Substitutions in a minibinder against a MerR family transcriptional regulator

A phenylalanine on a surface loop, flanked by aliphatic side chains and charged helices, marks the binding site on this MerR family transcriptional regulator from Lactobacillales. All structures and effects on binding described here are computed, not measured.

Target sequence: MKEKEFRRNMAVFPIGSVMKLTDLSARQIRYYEDQELIKPDRNEGNRRMYSLNDMDRLLEIKDYISEGYNIAAIKKNMLNVRRSPRKP

Starting binder, 64 residues: QRRRRRRFEDDPRTLIRALYILIEILRNSDEGDEDKYIPEENKEIIRELIRDFYELIIERLRRR

Backbone model:
Amino acid sequence: MKEKEFRRNMAVFPIGSVMKLTDLSARQIRYYEDQELIKPDRNEGNRRMYSLNDMDRLLEIKDYISEGYNIAAIKKNMLNVRRSPRKP
Amino acid sequence: QRRRRRRFEDDPRTLIRALYILIEILRNSDEGDEDKYIPEENKEIIRELIRDFYELIIERLRRR
Repeated sequence: MKEKEFRRNMAVFPIGSVMKLTDLSARQIRYYEDQELIKPDRNEGNRRMYSLNDMDRLLEIKDYISEGYNIAAIKKNMLNVRRSPRKP
Repeated sequence: QRRRRRRFEDDPRTLIRALYILIEILRNSDEGDEDKYIPEENKEIIRELIRDFYELIIERLRRR
């Protein structure tokens, strides 16, 4: 059953939780959202809510930064995957 | 050459740390702080994620 994969995509984490799990600041997380590298959901109070899949992408961004990529290069590598989510 | 997906729980050190943090997140949920507030329905999903991570740890220990 794919319930575990479904749960990974459920947007259940507020930004404070994401900061703890990824070691990123709120400013960094919102910046990456502005660059369209992640797309969190909004709850009824119009607050951003994140999934584990969003955190995977944040960890990917961190990896690219540590490898010396600038944001333009990161977008080039990551938006192709995100923008066209072709299934295998 | 496309990069393979990386998952949060693939690193064993991150997985154990994540489990601790998830438990702490549930205990520290606070309606007065929107950055930390987690509705009960979302808490249940987080509890299920905790169980998923625990099962992964156990599975990896058995493979040794």

The binder initially meets this phenylalanine, target F13, with L22 of helix 1 and with I46 and L49 of helix 2. Its N-terminal loop runs past target D56 and L59. Target residues are labelled as such throughout; all others belong to the binder.

Design 1. With L49R, the protein is expected to be a much weaker binder than the starting design. The leucine lies against target R7, F13 and L52, whereas the arginine variant cannot be placed reliably on the target. A positive charge probably fits poorly between hydrophobic side chains and another arginine. L49 is retained.

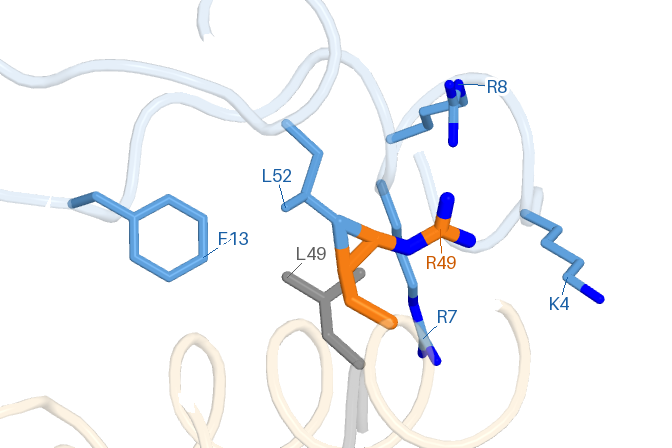
L49R beside target R7, F13 and L52, with the old side chain in gray, the new one in orange and target residues in blue. Dashes in these pictures mark polar contacts in a single prediction; the text follows the consensus of the predictions, so the two can differ.

Design 2. F8L/E48L is expected to give a stronger binder and is carried forward. In the N-terminal loop, L8 keeps the backbone hydrogen bond to target D56 but loses the ring's contacts with target L21 and L59. In helix 2, L48 gives up a salt bridge to target R7 while still resting against it, now joined by I45. Nonpolar contact along that arginine may help, although neither substitution is tested alone.

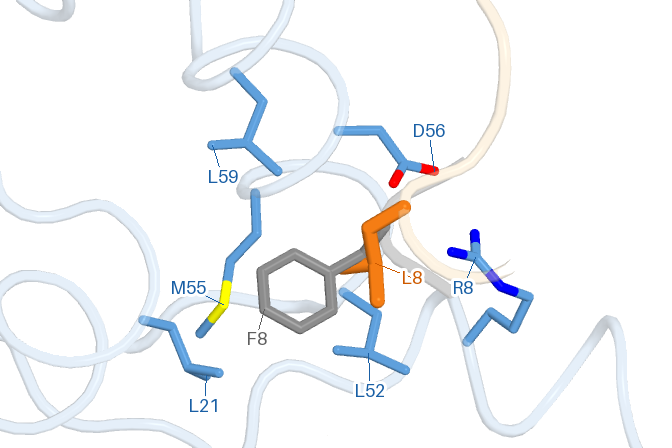
F8L with target L21, D56 and L59.

Design 3. L8F/L49I/R64Q is expected to bind about as well as the best design so far and is not kept. The restored phenylalanine reaches target L21, M55 and L59, while I49 holds target F13 and L52 but loses target R7. Position 64 makes no lasting contact, and E24 loses its salt bridge to target K20. Gains and losses may cancel.

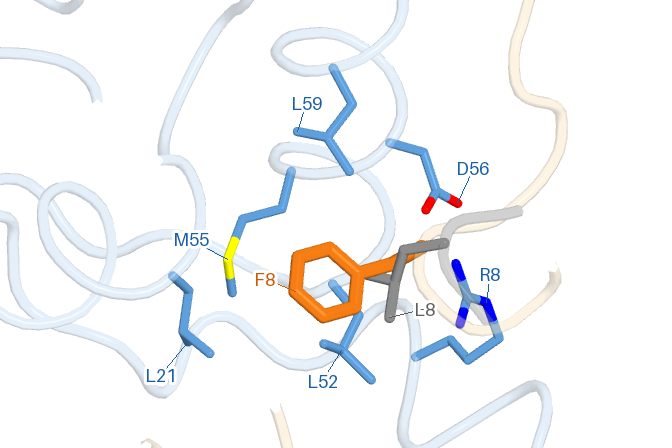
L8F among target L21, M55, D56 and L59.

Design 4. A weaker binder is expected from R2K/L8Q/E34R, which is discarded. Q8 loses the backbone hydrogen bond to target D56 and only grazes target L59. Loop residue 34, previously resting on target R47, now brings a like charge close to it, while position 2 stays off the interface. Either the lost bond or the repulsion could be responsible.

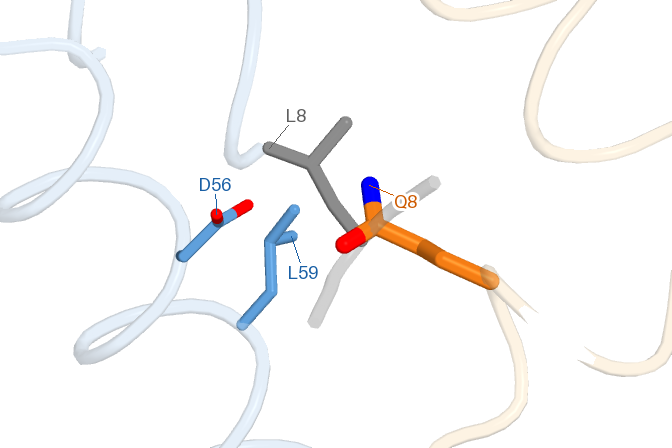
L8Q near target D56 and L59, with the old binder superimposed on the new pose.

Design 5. I45L/L48A/L49V, all in helix 2, is expected to make a weaker binder and is dropped. L45 and A48 keep their predecessors' partners, but V49 reaches only target L52, losing target R7 and F13. Shortening two neighbouring side chains plausibly thins this hydrophobic face, though their effects are not separated.

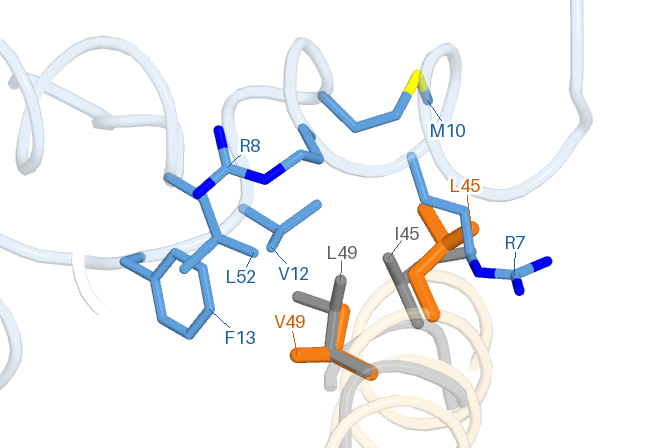
I45L and L49V with target R7, M10, V12, F13 and L52.

Design 6. The single substitution R5Q is expected to yield a weaker binder, so R5 stays. This loop arginine forms a salt bridge with target E60, whereas glutamine merely brushes target R57 and E60. Contacts also lapse between I25 and target L21 and between E34 and target R47, so the cost may extend beyond the missing charge.

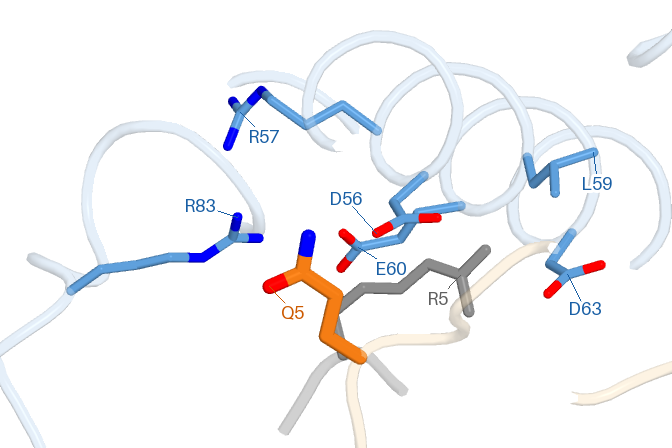
R5Q near target R57 and E60.

Design 7. D52Q leaves predicted binding essentially unchanged and is not adopted. This helix 2 position still touches target K4, and its salt bridge to target R7 becomes a hydrogen bond as the binder shifts. A neutral polar partner appears sufficient here.

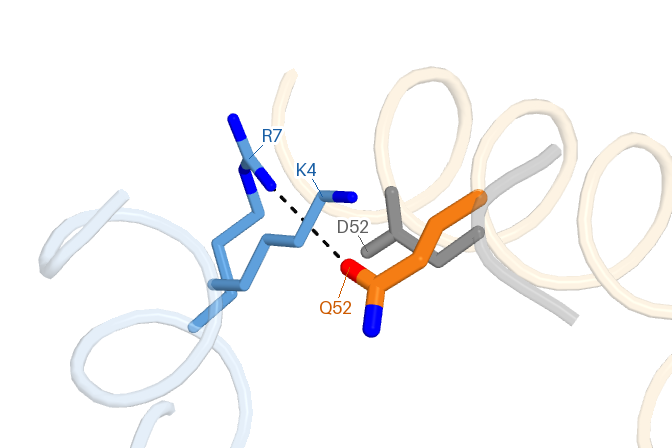
D52Q beside target K4 and R7.

Design 8. R2E/R5A/L49W is expected to be comparable to the best design so far and is set aside. Position 2 remains uninvolved, and A5 loses the salt bridge to target E60. Tryptophan keeps target R7 and L52 but exchanges target F13 for target R8. Position 49 therefore seems to accept a large hydrophobic residue, which might offset a loss at position 5.

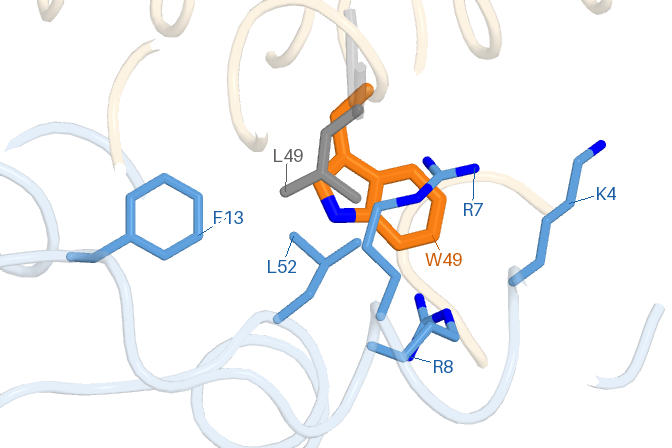
L49W with target R7, R8, F13 and L52.

Design 9. Neither a stronger nor a weaker binder is expected from E9D, and E9 is retained. The shorter loop residue preserves the salt bridge to target R8 and no longer sits close to the like charge of target D56. Either acid apparently serves.

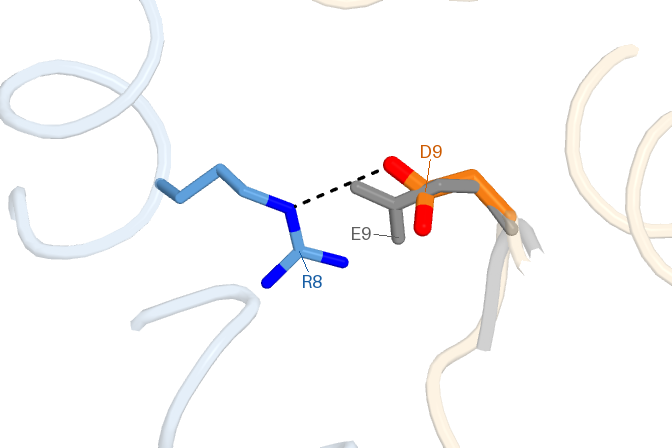
E9D beside target R8.

Design 10. E9Y/N42Q is expected to be a much weaker binder and is discarded. Tyrosine lies against target R8 but cannot replace the salt bridge. In helix 2, the close contact of N42 with target V12 gives way to glancing contacts with target A11, V12 and M49, and the binder shifts. Lost charge pairing, a poorer fit of the longer amide, or both may be responsible.

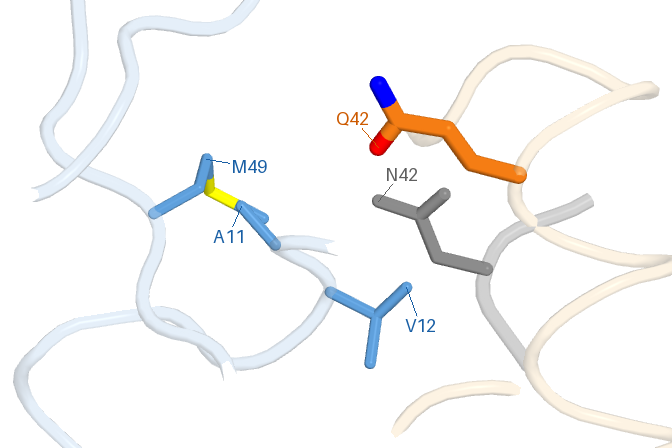
N42Q near target A11, V12 and M49.

Design 11. I46V is expected to produce a stronger binder and is carried forward. The smaller helix 2 residue keeps target V12 but releases target F13. In helix 1, I21 gains target F13 and S17, R17 pairs with target D23, and I25 loses target S17 and L21. The benefit may come from the helices settling differently on the target.

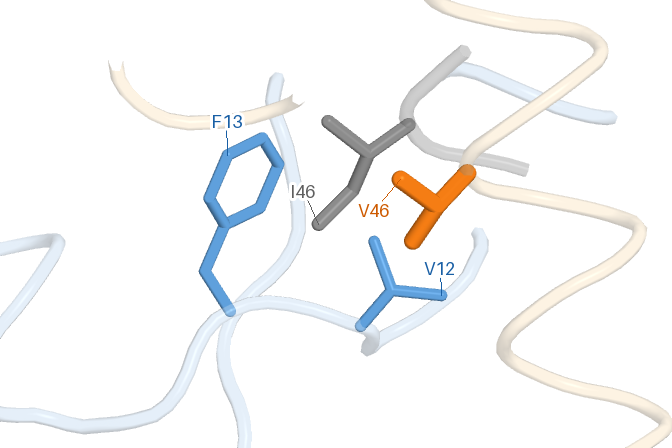
I46V with target V12 and F13.

Design 12. Q1S/I23E/N28E, expected to be a stronger binder, becomes the best design so far. None of the replaced residues holds a steady contact, but E28 in helix 1 now forms a salt bridge with target K20. The binder shifts, bringing E24 against that lysine and undoing the contacts of R17 with target D23 and I21 with target F13. The new charge pair is a plausible cause, although S1 and E23 could act indirectly.

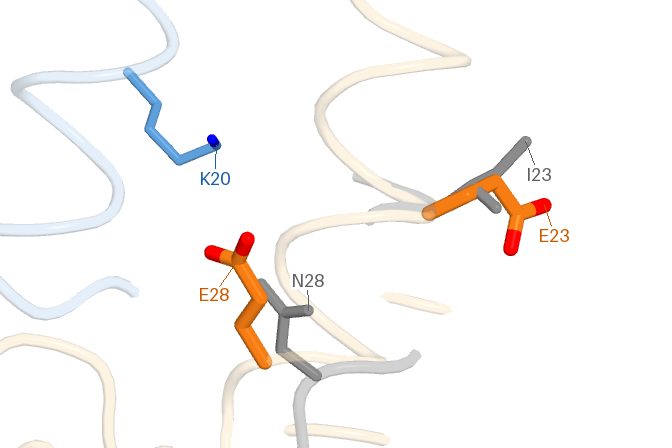
N28E and I23E with target K20, the old binder superimposed on the new pose.

Design 13. With R6A, binding is expected to stay about the same, and the substitution is not kept. Alanine loses the salt bridge to target D63 and only skims target D56, suggesting that this loop charge pair contributes little.

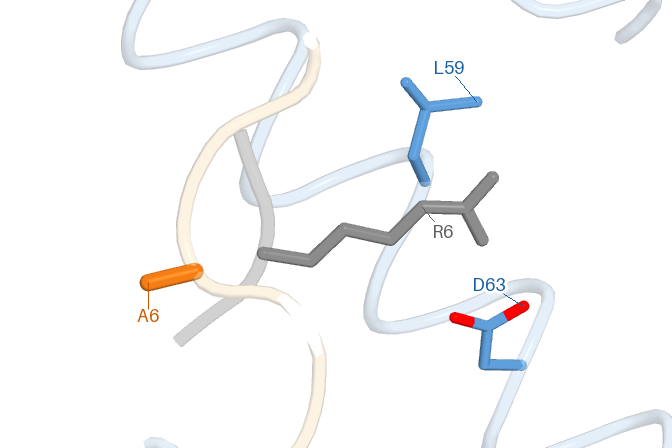
R6A near target L59 and D63.

Design 14. E28Q/D35H is expected to be a weaker binder and is dropped. Loop residue H35 preserves the contact with target I15 and the backbone-to-backbone hydrogen bond with target G16. Q28, however, trades its salt bridge to target K20 for a hydrogen bond, and E24 also loses its hold on that lysine. Reduced charge pairing is a likely explanation, though histidine may share the cost.

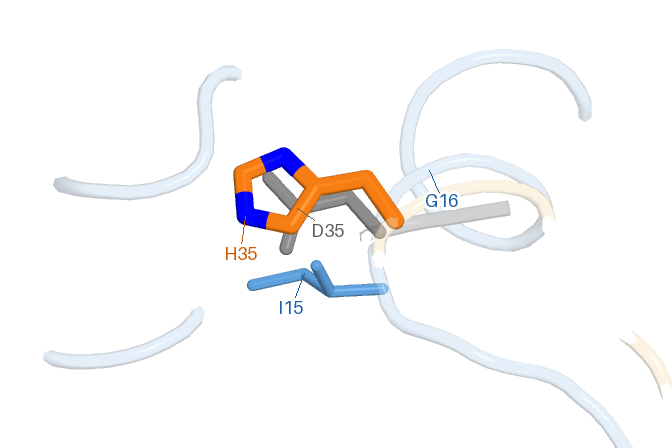
D35H beside target I15 and G16.

Design 15. A stronger binder is expected from R4L/A18V/L49I, and all three substitutions are kept. Where R4 scarcely reaches target E60, L4 lays the loop against target N53, D56 and R57. In helix 1, V18 firms up a marginal contact with target L21, while I49 retains target R7, F13 and L52. R6 also takes over from binder R7 at target E5 and R8. Added packing probably helps, but no single substitution can be credited.

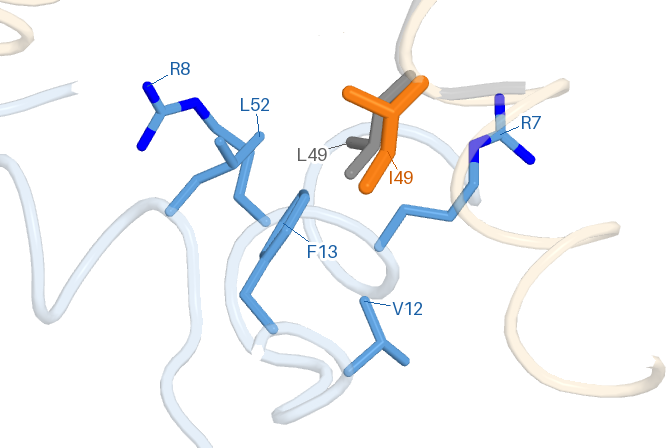
L49I among target R7, F13 and L52.

Design 16. R5N/Y37R/L48Q is expected to give a weaker binder and is not adopted. N5 meets target D56 more closely and hydrogen-bonds to target E60, but neighbouring L4 loses target N53, D56 and R57. Loop residue 37 stays peripheral to target P14 and now brings a positive charge near target R47, while Q48 still rests on target R7. Displacement of L4 is one possible cause.

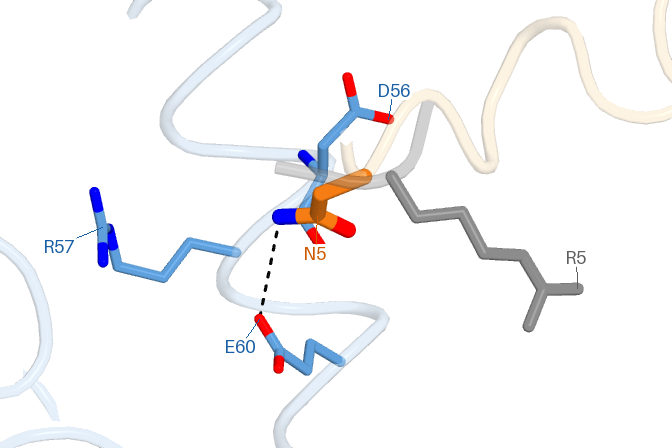
R5N with target D56, R57 and E60.

Design 17. L8V/L22F is expected to be a much weaker binder and is discarded. L8 contacts target M55, D56 and L59 and makes a backbone hydrogen bond to target D56. Valine keeps none of this, and L4 leaves its own position to take up that bond. In helix 1, F22 keeps target F13 and adds target L21. The loop seems to slip out of register, perhaps through valine's branched shape or the added bulk at position 22.

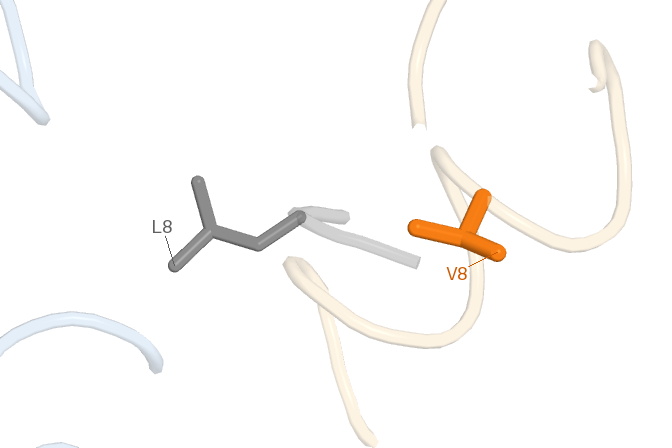
L8V, with the old binder superimposed on the new pose and no target residue close enough to be drawn.

The best design overall is design 15, which carries Q1S/R4L/F8L/A18V/I23E/N28E/I46V/E48L/L49I and is expected to be a much stronger binder than the starting design.

Final sequence: SRRLRRRLEDDPRTLIRVLYILEEILRESDEGDEDKYIPEENKEIVRLIIRDFYELIIERLRRR

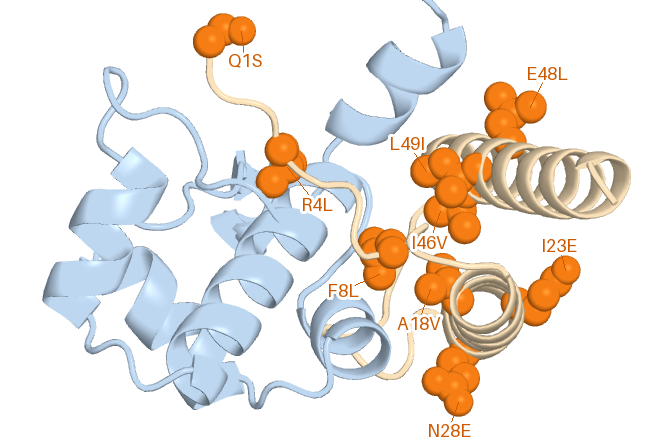
The final complex, with the target in pale blue, the binder in pale orange and side chains that differ from the start as orange spheres.

The predictions favor an aliphatic face over target M10, V12, F13, L21 and L52, supplied by binder positions 18, 21, 22, 25, 45, 46 and 49. Valine is preferred to isoleucine at 46, and leucine or isoleucine suits 49. In the N-terminal loop, leucine or phenylalanine at 8 supports the backbone hydrogen bond to target D56, and the best design adds leucine at 4. Around this core, the predictions favor acids facing the target's basic residues: 24 and 28 at target K20, 9 at target R8 and 34 at target R47. Target R7 accepts leucine at 48 and aspartate or glutamine at 52.

The predictions most directly disfavor arginine at 49 and glutamine in place of R5. Combined substitutions also argue, less certainly, against glutamine or valine at 8, shortening 48 and 49 together, and removing the acids at 9, 28 or 34.